Substitutions in a nanobody directed at a bacterial CMP/dCMP-type deaminase

The surface covered by the nanobody comprised a strand of the target, the loop leading into it, a neighbouring helix and a patch near the N terminus. The target was a bacterial CMP/dCMP-type deaminase domain-containing protein, possibly a single domain of it. All structures, and the effect of every sequence change, were computed rather than measured.

Target sequence: MNHFIELALEEARKGMLAGKGGPFGAAVVKDGQVLSIACNEVLYSQDPTAHAEILAIRRASELLRNYDLSGCIIYATGSPCPMCLAAIMWANIKTVYYSASLEEAEQIGFRDSMIYRHLRGEESILDMNQIKSGAVLALYEEYGKLGKAIY

Starting nanobody sequence: QVQLVESGGGLVQAGGSLRLSCAASGRISSRWSMGWFRQAPGKEREFVAAILRKLDITYYADSVKGRFTISRDNAKNTVYLQMNSLKPEDTAVYYCAANSRPGLSIDEEKYDYWGQGTQVTVSS

Predicted complex (target, then binder):
């Protein structure tokens, strides 16, 4: 078993047995150094976004004092859900290793398929409504004039 | 720079316990990992345990899992190695080391600060 997957699995087991959330773990690694390990903490925190990958990314960014995790690799016990995939992309992580497939996770009741169907236009989960605002557009122009980072 | 001072070594009978301490002085960060390596006579130095102090991430060599526990007191810049169920095979000089790059590694080449070592002798 891959060393970093083993670390993620051990963390997942500990978190699951402690009642923190589902049986999921993740590790973020750079240059062979482990920056973070996390498990699912949805039940612990009552936070629907507290997936292992999200927490691992946050902790790695805090350790490096950098939102940009370029050059890092993430190892996950299962295939990341769409939320976690987006977070991985926002972190500039290009390499993902995972063990269990989406289908294998779905067999124990964790189902991401409806989110994928929504994103593909096959199912409407969200009622999206636009409210146009000149003030919002002015705020965007104000940010542009500040010369701040685009991330 | 950083200085590491080990203490707590000594002679103990098989099955006994010892607690090693490593006090760090100088400019250190909790983002560093600290760890323990050991060297028995005539053998290469080997990894024992490490801790990434900020996130409390620990890692152990297979030979010591379940018997040794690494912990830290960040206020004192100190790490501890609690060694239980000691065996004659644990006899070695134990070195404390620090890795100034963020993250945890088991590779001794990643550790750039080292203590002078403390002798642990386990009699049968």
């Amino acid at each position: 078993m891959n060393h970093f997957i083993e670390l993620a699995l051990e963390e997942a087991r500990k978190g699951m047995l402690a009642g923190k959330g589902g049986p999921f773990g993740a590790a973020v690694v750079k240059d062979g150094q482990v920056l973070s390990i996390a498990c699912n903490e949805v039940l612990y925190s009552q936070d629907p976004t507290a997936h292992a990958e999200i927490l691992a990314i946050r902790r790695a960014s805090e350790l490096l004092r950098n939102y940009d995790l370029s050059g890092c690799i993430i190892y996950a016990t299962g295939s990341p859900c769409p939320m976690c995939l987006a977070a991985i992309m926002w972190a500039n992580i290009k390499t993902v290793y995972y063990s269990a497939s989406l289908e294998e996770a779905e067999q124990i009741g964790f189902r991401d398929s409806m989110i994928y169907r929504h994103l593909r236009g096959e199912e409407s989960i969200l009622d999206m409504n636009q409210i146009k605002s000149g003030a919002v557009l002015a705020l965007y122009e104000e940010y542009g004039k500040l010369g701040k980072a685009i991330y | 720079q950083v200085q590491l001072v080990e203490s707590g070594g000594g002679l103990v009978q098989a099955g006994g316990s010892l607690r090693l301490s490593c006090a760090a002085s100088g400019r250190i960060s909790s983002r560093w990992s600290m760890g323990w390596f050991r060297q028995a006579p005539g053998k290469e130095r080997e990894f024992v345990a490490a801790i990434l102090r900020k996130l409390d991430i620990t890692y152990y060599a297979d030979s010591v899992k379940g018997r040794f526990t690494i912990s830290r007191d960040n206020a004192k810049n100190t790490v501890y190695l609690q060694m239980n169920s000691l065996k004659p095979e644990d006899t070695a000089v134990y070195y404390c080391a620090a890795n100034s790059r963020p993250g945890l590694s088991i590779d001794e080449e990643k550790y750039d600060y080292w203590g002078q070592g403390t002798q642990v002798t386990v009699s049968s």

Numbering ran sequentially along each chain and followed no antibody scheme. At the outset, the binder's R31 in CDR1 lay against the target's L63 and R65. CDR2 reached the target's helix at E62 and L63, its strand at S36 and I37, and the N-terminal H3 and L7. CDR3 met the target's D31, Q33, V34, L63 and L64. Each mutant was made from, and compared with, the best design so far, called the incumbent. All substitutions were in the binder.

The first mutant was L52I, in CDR2. Relative to the incumbent, its predicted affinity was lowered. The leucine had rested against the target's L63, whereas the isoleucine mutant could not be placed reliably on the target. The two side chains are the same size, so branching closer to the backbone may have spoiled the fit.

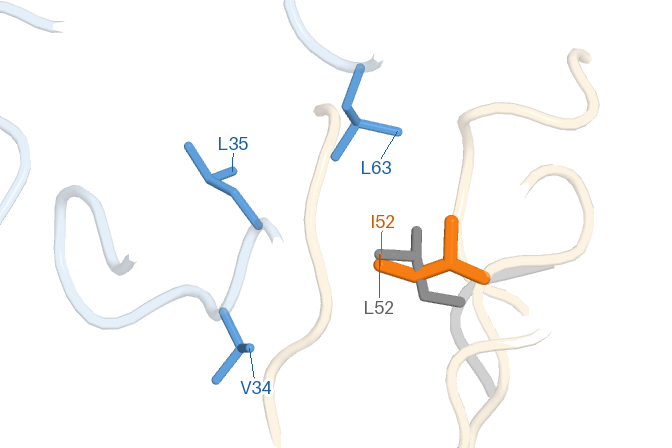
L52I beside the target's V34, L35 and L63, with the old side chain in gray, the new one in orange and target residues in blue. In every panel, a dashed line is a polar contact in that particular model; the text counts only contacts that most of the models share.

G103L, in CDR3, was flagged for a large loss of predicted affinity. The glycine had only grazed the target's Q33, V34, L35 and L63, and no credible complex emerged with leucine. There was probably little room for a side chain between the target's strand and helix.

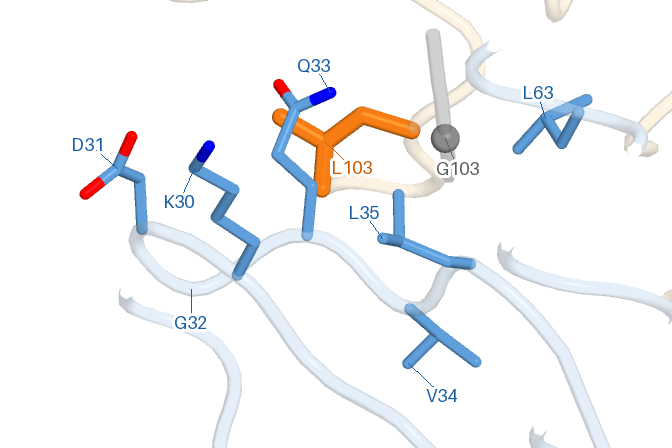
G103L overlaid on the incumbent's pose, among the target's Q33, V34, L35 and L63.

Once L52Y+R101L was made, the binder was expected to grip the target far more loosely. L52 had touched the target's L63, and R101 in CDR3 had brushed the target's Q33, but the mutant's placement was uncertain. The damage could not be apportioned between the added bulk at one site and the lost charge at the other.

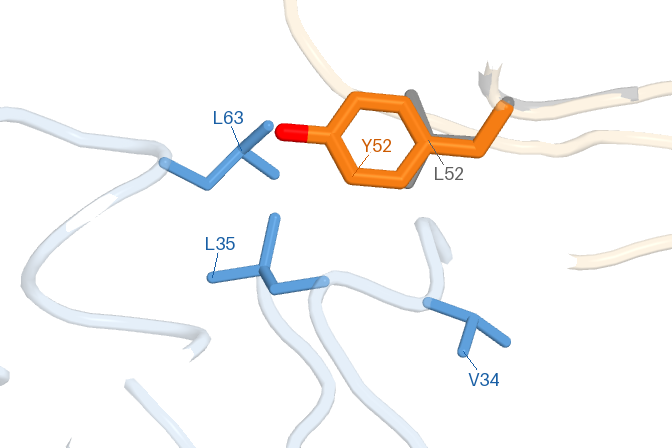
L52Y overlaid on the incumbent's pose, near the target's V34, L35 and L63.

R53L+S100K amounted to a neutral change in predicted binding. Neither position 53 in CDR2 nor position 100 in CDR3 touched the target consistently, before or after. The pair also preserved the net charge, although opposing effects could not be excluded.

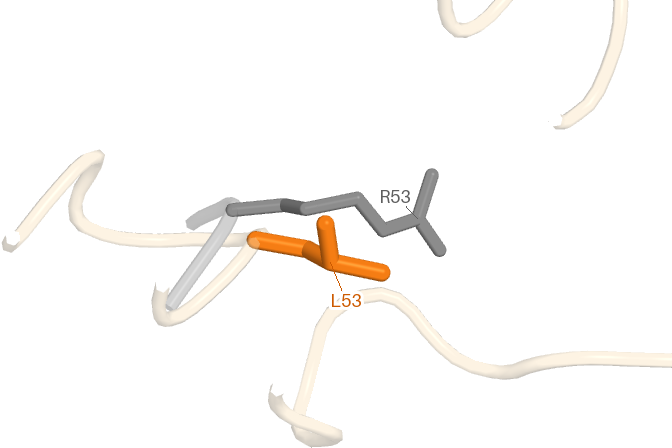
R53L, with no target residue close enough to be drawn.

With L55Q, in CDR2, predicted affinity was raised, and this mutant became the incumbent. The leucine had leaned on the target's S36. The glutamine instead lay along the target's R59 and hydrogen-bonded to the backbone of L35 and R59. Its amide apparently linked the target's strand and helix through polar groups that leucine could not satisfy.

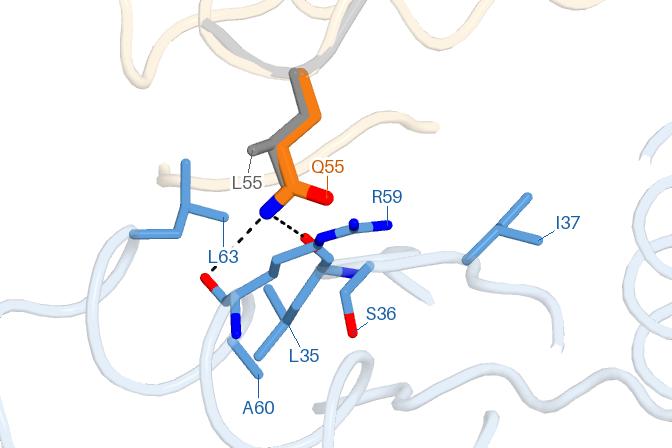
L55Q among the target's L35, S36, R59 and L63.

L52F registered as having little effect on predicted affinity and was not kept. Phenylalanine met the target's L63 as leucine had, while the binder's Y59 moved its hydrogen bond from the target's H3 to E6. Since a larger ring was tolerated, the earlier isoleucine result seemed a matter of shape rather than volume.

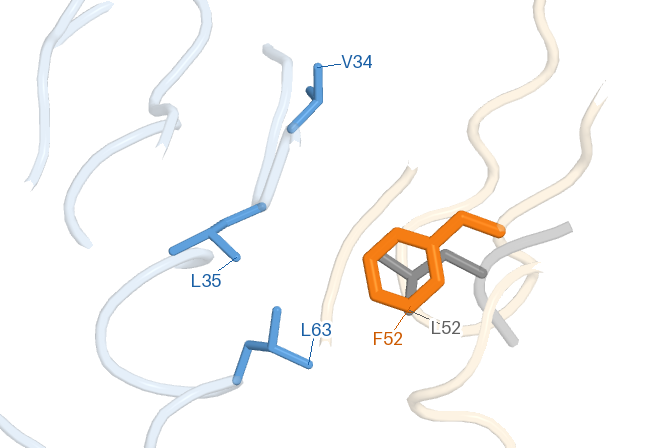
L52F near the target's V34, L35 and L63.

After P102N, in CDR3, the modelled hold on the target was far weaker. The proline had nestled against the target's L63 and L64 while its backbone hydrogen-bonded to the target's Q33. The asparagine mutant had no dependable docking position. A polar, more flexible residue plausibly sacrificed both the hydrophobic contact and the loop's shape.

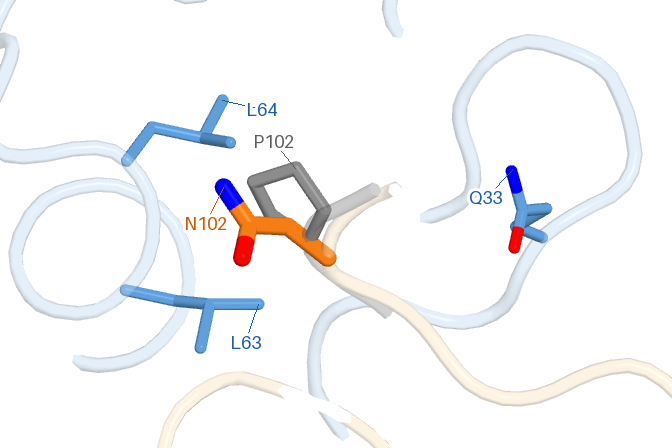
P102N overlaid on the incumbent's pose, beside the target's Q33, L63 and L64.

The verdict on R53Q was a predicted improvement, and it joined L55Q in the incumbent. Neither side chain made lasting contact with the target, so the contacts did not explain the gain. Removing a positive charge might have helped indirectly, a possibility that R53L+S100K, with its unchanged net charge, had left open.

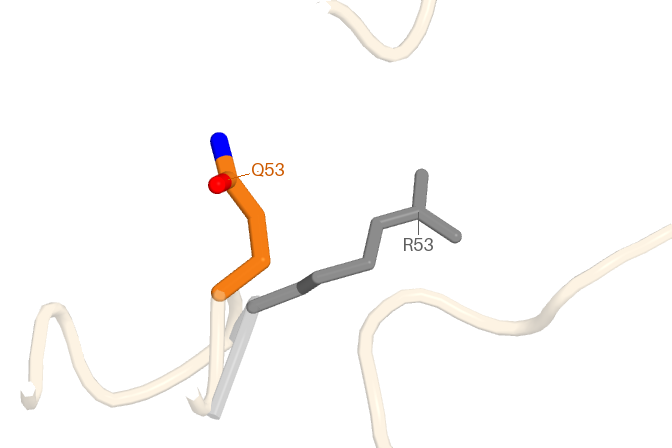
R53Q, with no target residue near enough to be shown.

Next came Q55Y, for which predicted affinity was lowered. In the incumbent, the glutamine bonded to the backbone of the target's L35 and R59 and now rested on L63. Tyrosine kept the R59 bond, lay against R59 and L63 and bonded to the target's E62, which the binder's K54 also came to touch. These additions apparently did not offset losing the link to L35.

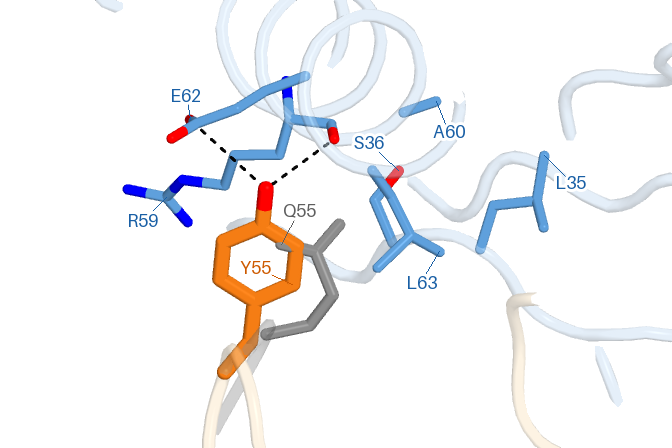
Q55Y among the target's L35, R59, E62 and L63.

G103I was marked by a steep drop in predicted affinity. Glycine's faint contact with the target's Q33, V34, L35 and L63 gave way to a complex that could not be modelled with confidence. As with leucine, this suggested a need for minimal bulk, or for a backbone conformation that favors glycine.

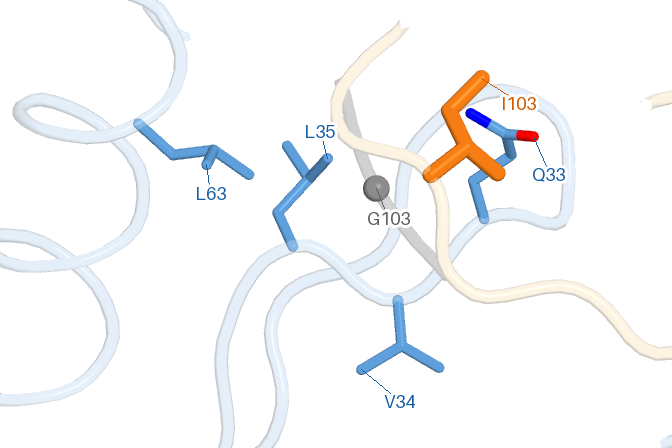
G103I overlaid on the incumbent's pose, among the target's Q33, V34, L35 and L63.

Once Y59F+L104I was made, the binder was expected to grip more tightly, and both substitutions were carried forward. In CDR2, Y59 had touched the target's H3 and L7, whereas F59 touched L7 and V34. In CDR3, I104 retained leucine's backbone-to-backbone hydrogen bond with the target's V34 and added nonpolar contact with it. Closer hydrophobic packing around that valine was a likely cause, but neither substitution could be credited alone.

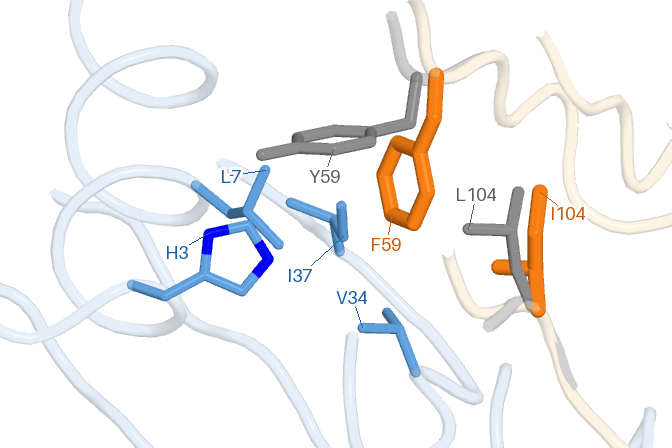
Y59F+L104I with the target's H3, L7, V34 and I37.

Q55Y, repeated on this new incumbent, was a neutral change in predicted binding and was not retained. Tyrosine again traded the bond to the target's L35 for one to E62, keeping the R59 bond and lying against R59 and L63. This time the backbone of the binder's R101 also bonded to the target's Q33, which may have compensated.

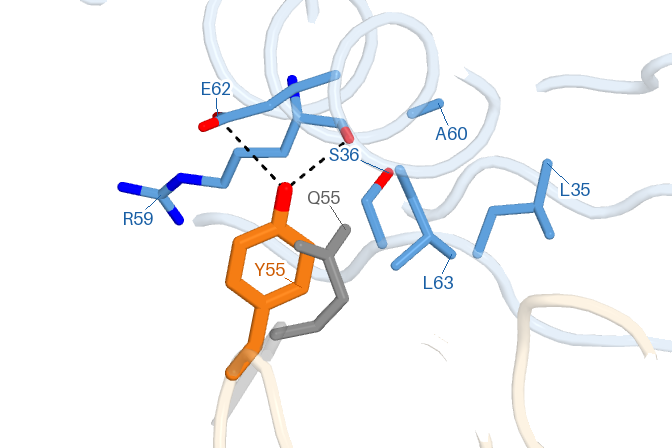
Q55Y beside the target's L35, R59, E62 and L63.

For Q55Y+I106F, predicted affinity was neither raised nor lowered, and the incumbent stood. The tyrosine contacts and the R101 backbone bond recurred. In CDR3, F106 reached the target's H3, where isoleucine had made no regular contact. Since Q55Y alone had fared similarly, this extra aromatic contact seemed to add little.

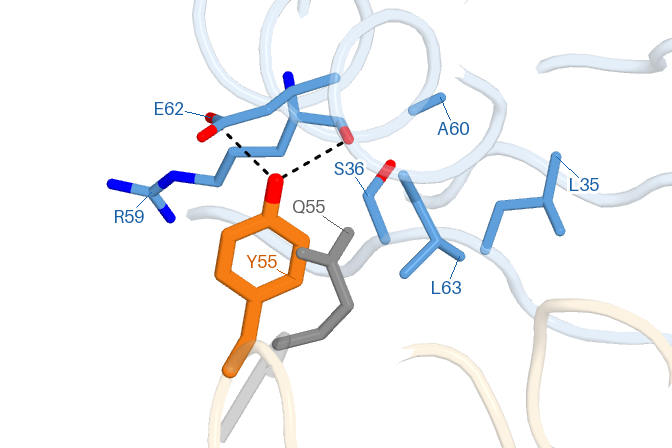
Q55Y, from Q55Y+I106F, near the target's L35, R59, E62 and L63.

I104G was flagged for a severe loss of predicted affinity. Isoleucine had engaged the target's V34 through both backbone and side chain, and with glycine no trustworthy arrangement was found. Glycine can form the same backbone bond, so a hydrophobic side chain was probably needed to cover the valine or steady the loop.

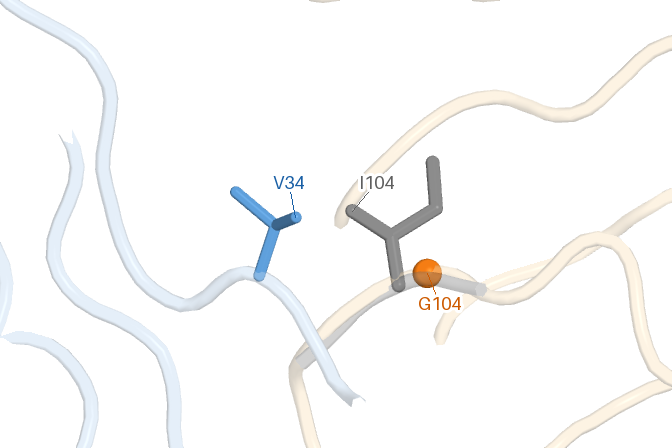
I104G overlaid on the incumbent's pose, beside the target's V34.

With Q55F in place, the modelled grip was about as tight as the incumbent's, which was retained. Phenylalanine gave up the glutamine's hydrogen bonds but spread across the target's R59, E62 and L63, and the binder's R101 backbone again bonded to the target's Q33. Hydrogen bonding at position 55 thus appeared replaceable by aromatic contact in this background.

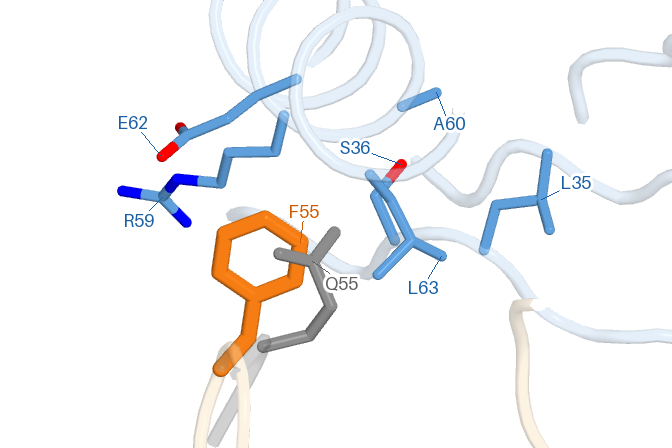
Q55F near the target's R59, E62 and L63.

The reversion Q55L amounted to a predicted setback. Leucine touched the target's S36, R59 and L63, and the binder's F59 gained contact with the target's I37, but the bonds to the backbone of L35 and R59 were lost. Leucine seemingly offered neither the amide's bonding nor a ring's broad face, in agreement with the earlier gain from L55Q.

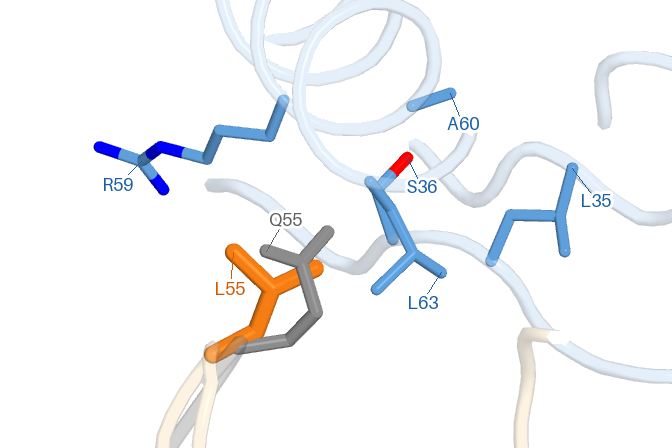
Q55L among the target's L35, S36, R59 and L63.

In the case of K110R, in CDR3, predicted affinity was sharply lowered. The lysine had hydrogen-bonded to the backbone of the target's D31 and lain against Q33, while the arginine mutant could not be positioned with any certainty. Charge was conserved, so the larger, planar guanidinium group may have fitted this loop poorly.

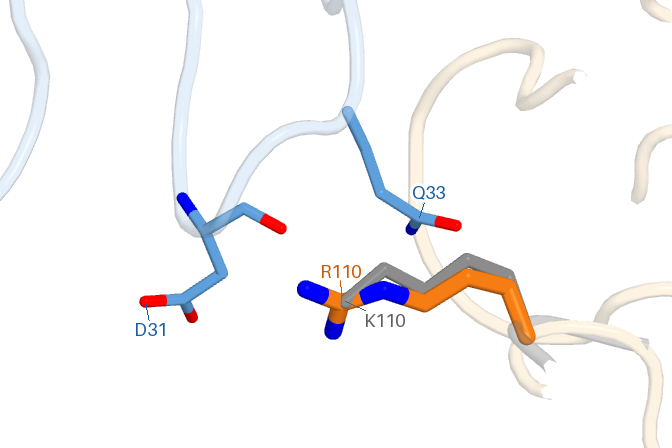
K110R overlaid on the incumbent's pose, near the target's D31 and Q33.

R101V was marked by a large fall in predicted affinity. The arginine had only skimmed the target's Q33, yet valine left the binding mode unresolved. So slight a contact did not explain the result, and a role in shaping CDR3 was possible. Loss of this arginine might also have contributed to the outcome of L52Y+R101L.

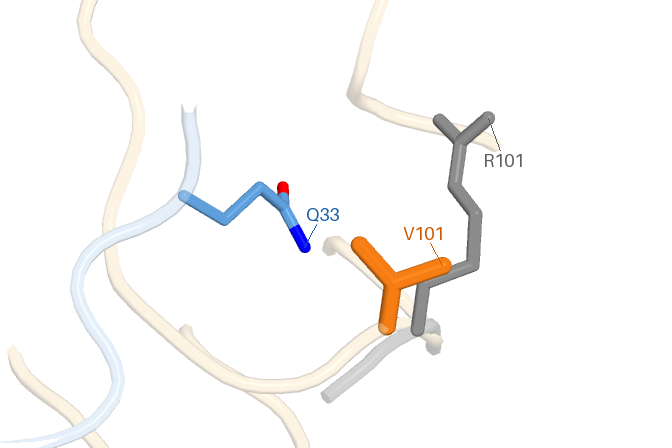
R101V overlaid on the incumbent's pose, beside the target's Q33.

The best design overall carried R53Q+L55Q+Y59F+L104I. Its predicted binding was far better than that of the starting nanobody, although the modelled interface was only moderately confident.

Final nanobody sequence: QVQLVESGGGLVQAGGSLRLSCAASGRISSRWSMGWFRQAPGKEREFVAAILQKQDITFYADSVKGRFTISRDNAKNTVYLQMNSLKPEDTAVYYCAANSRPGISIDEEKYDYWGQGTQVTVSS

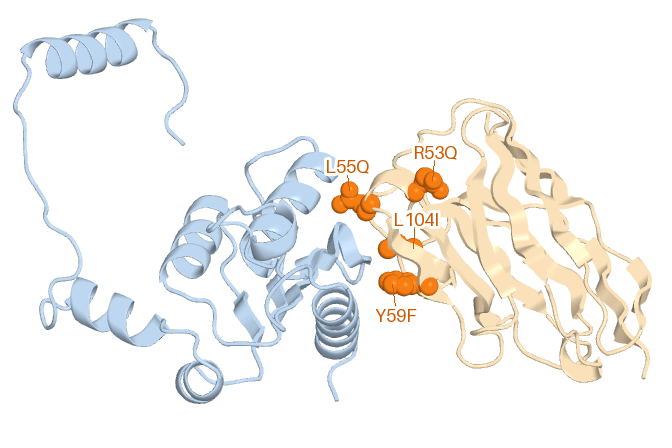
The whole final complex, with the target in pale blue, the binder in pale orange and side chains that differ from the start as orange spheres.

Taken together, the predictions favored a CDR3 fitted closely to the target's strand: proline at 102 against L64, glycine at 103, a hydrophobic residue such as isoleucine at 104 against V34, and lysine at 110 reaching the backbone of D31. In CDR2, they favored leucine or phenylalanine at 52 against the target's L63, glutamine at the non-contacting position 53, and glutamine at 55 bridging the target's L35 and R59, where aromatic rings at best drew level. Phenylalanine at 59, against the target's L7 and V34, was favored in combination with I104. The binder's R31, I57 and N99 also carried contacts, to the target's E62, L63 and R65, to S36 and I37, and to Q33 respectively, but were never varied. The predictions argued against isoleucine at 52, leucine at 55, valine in place of R101, asparagine at 102, bulky side chains at 103, glycine at 104 and even the conservative arginine at 110.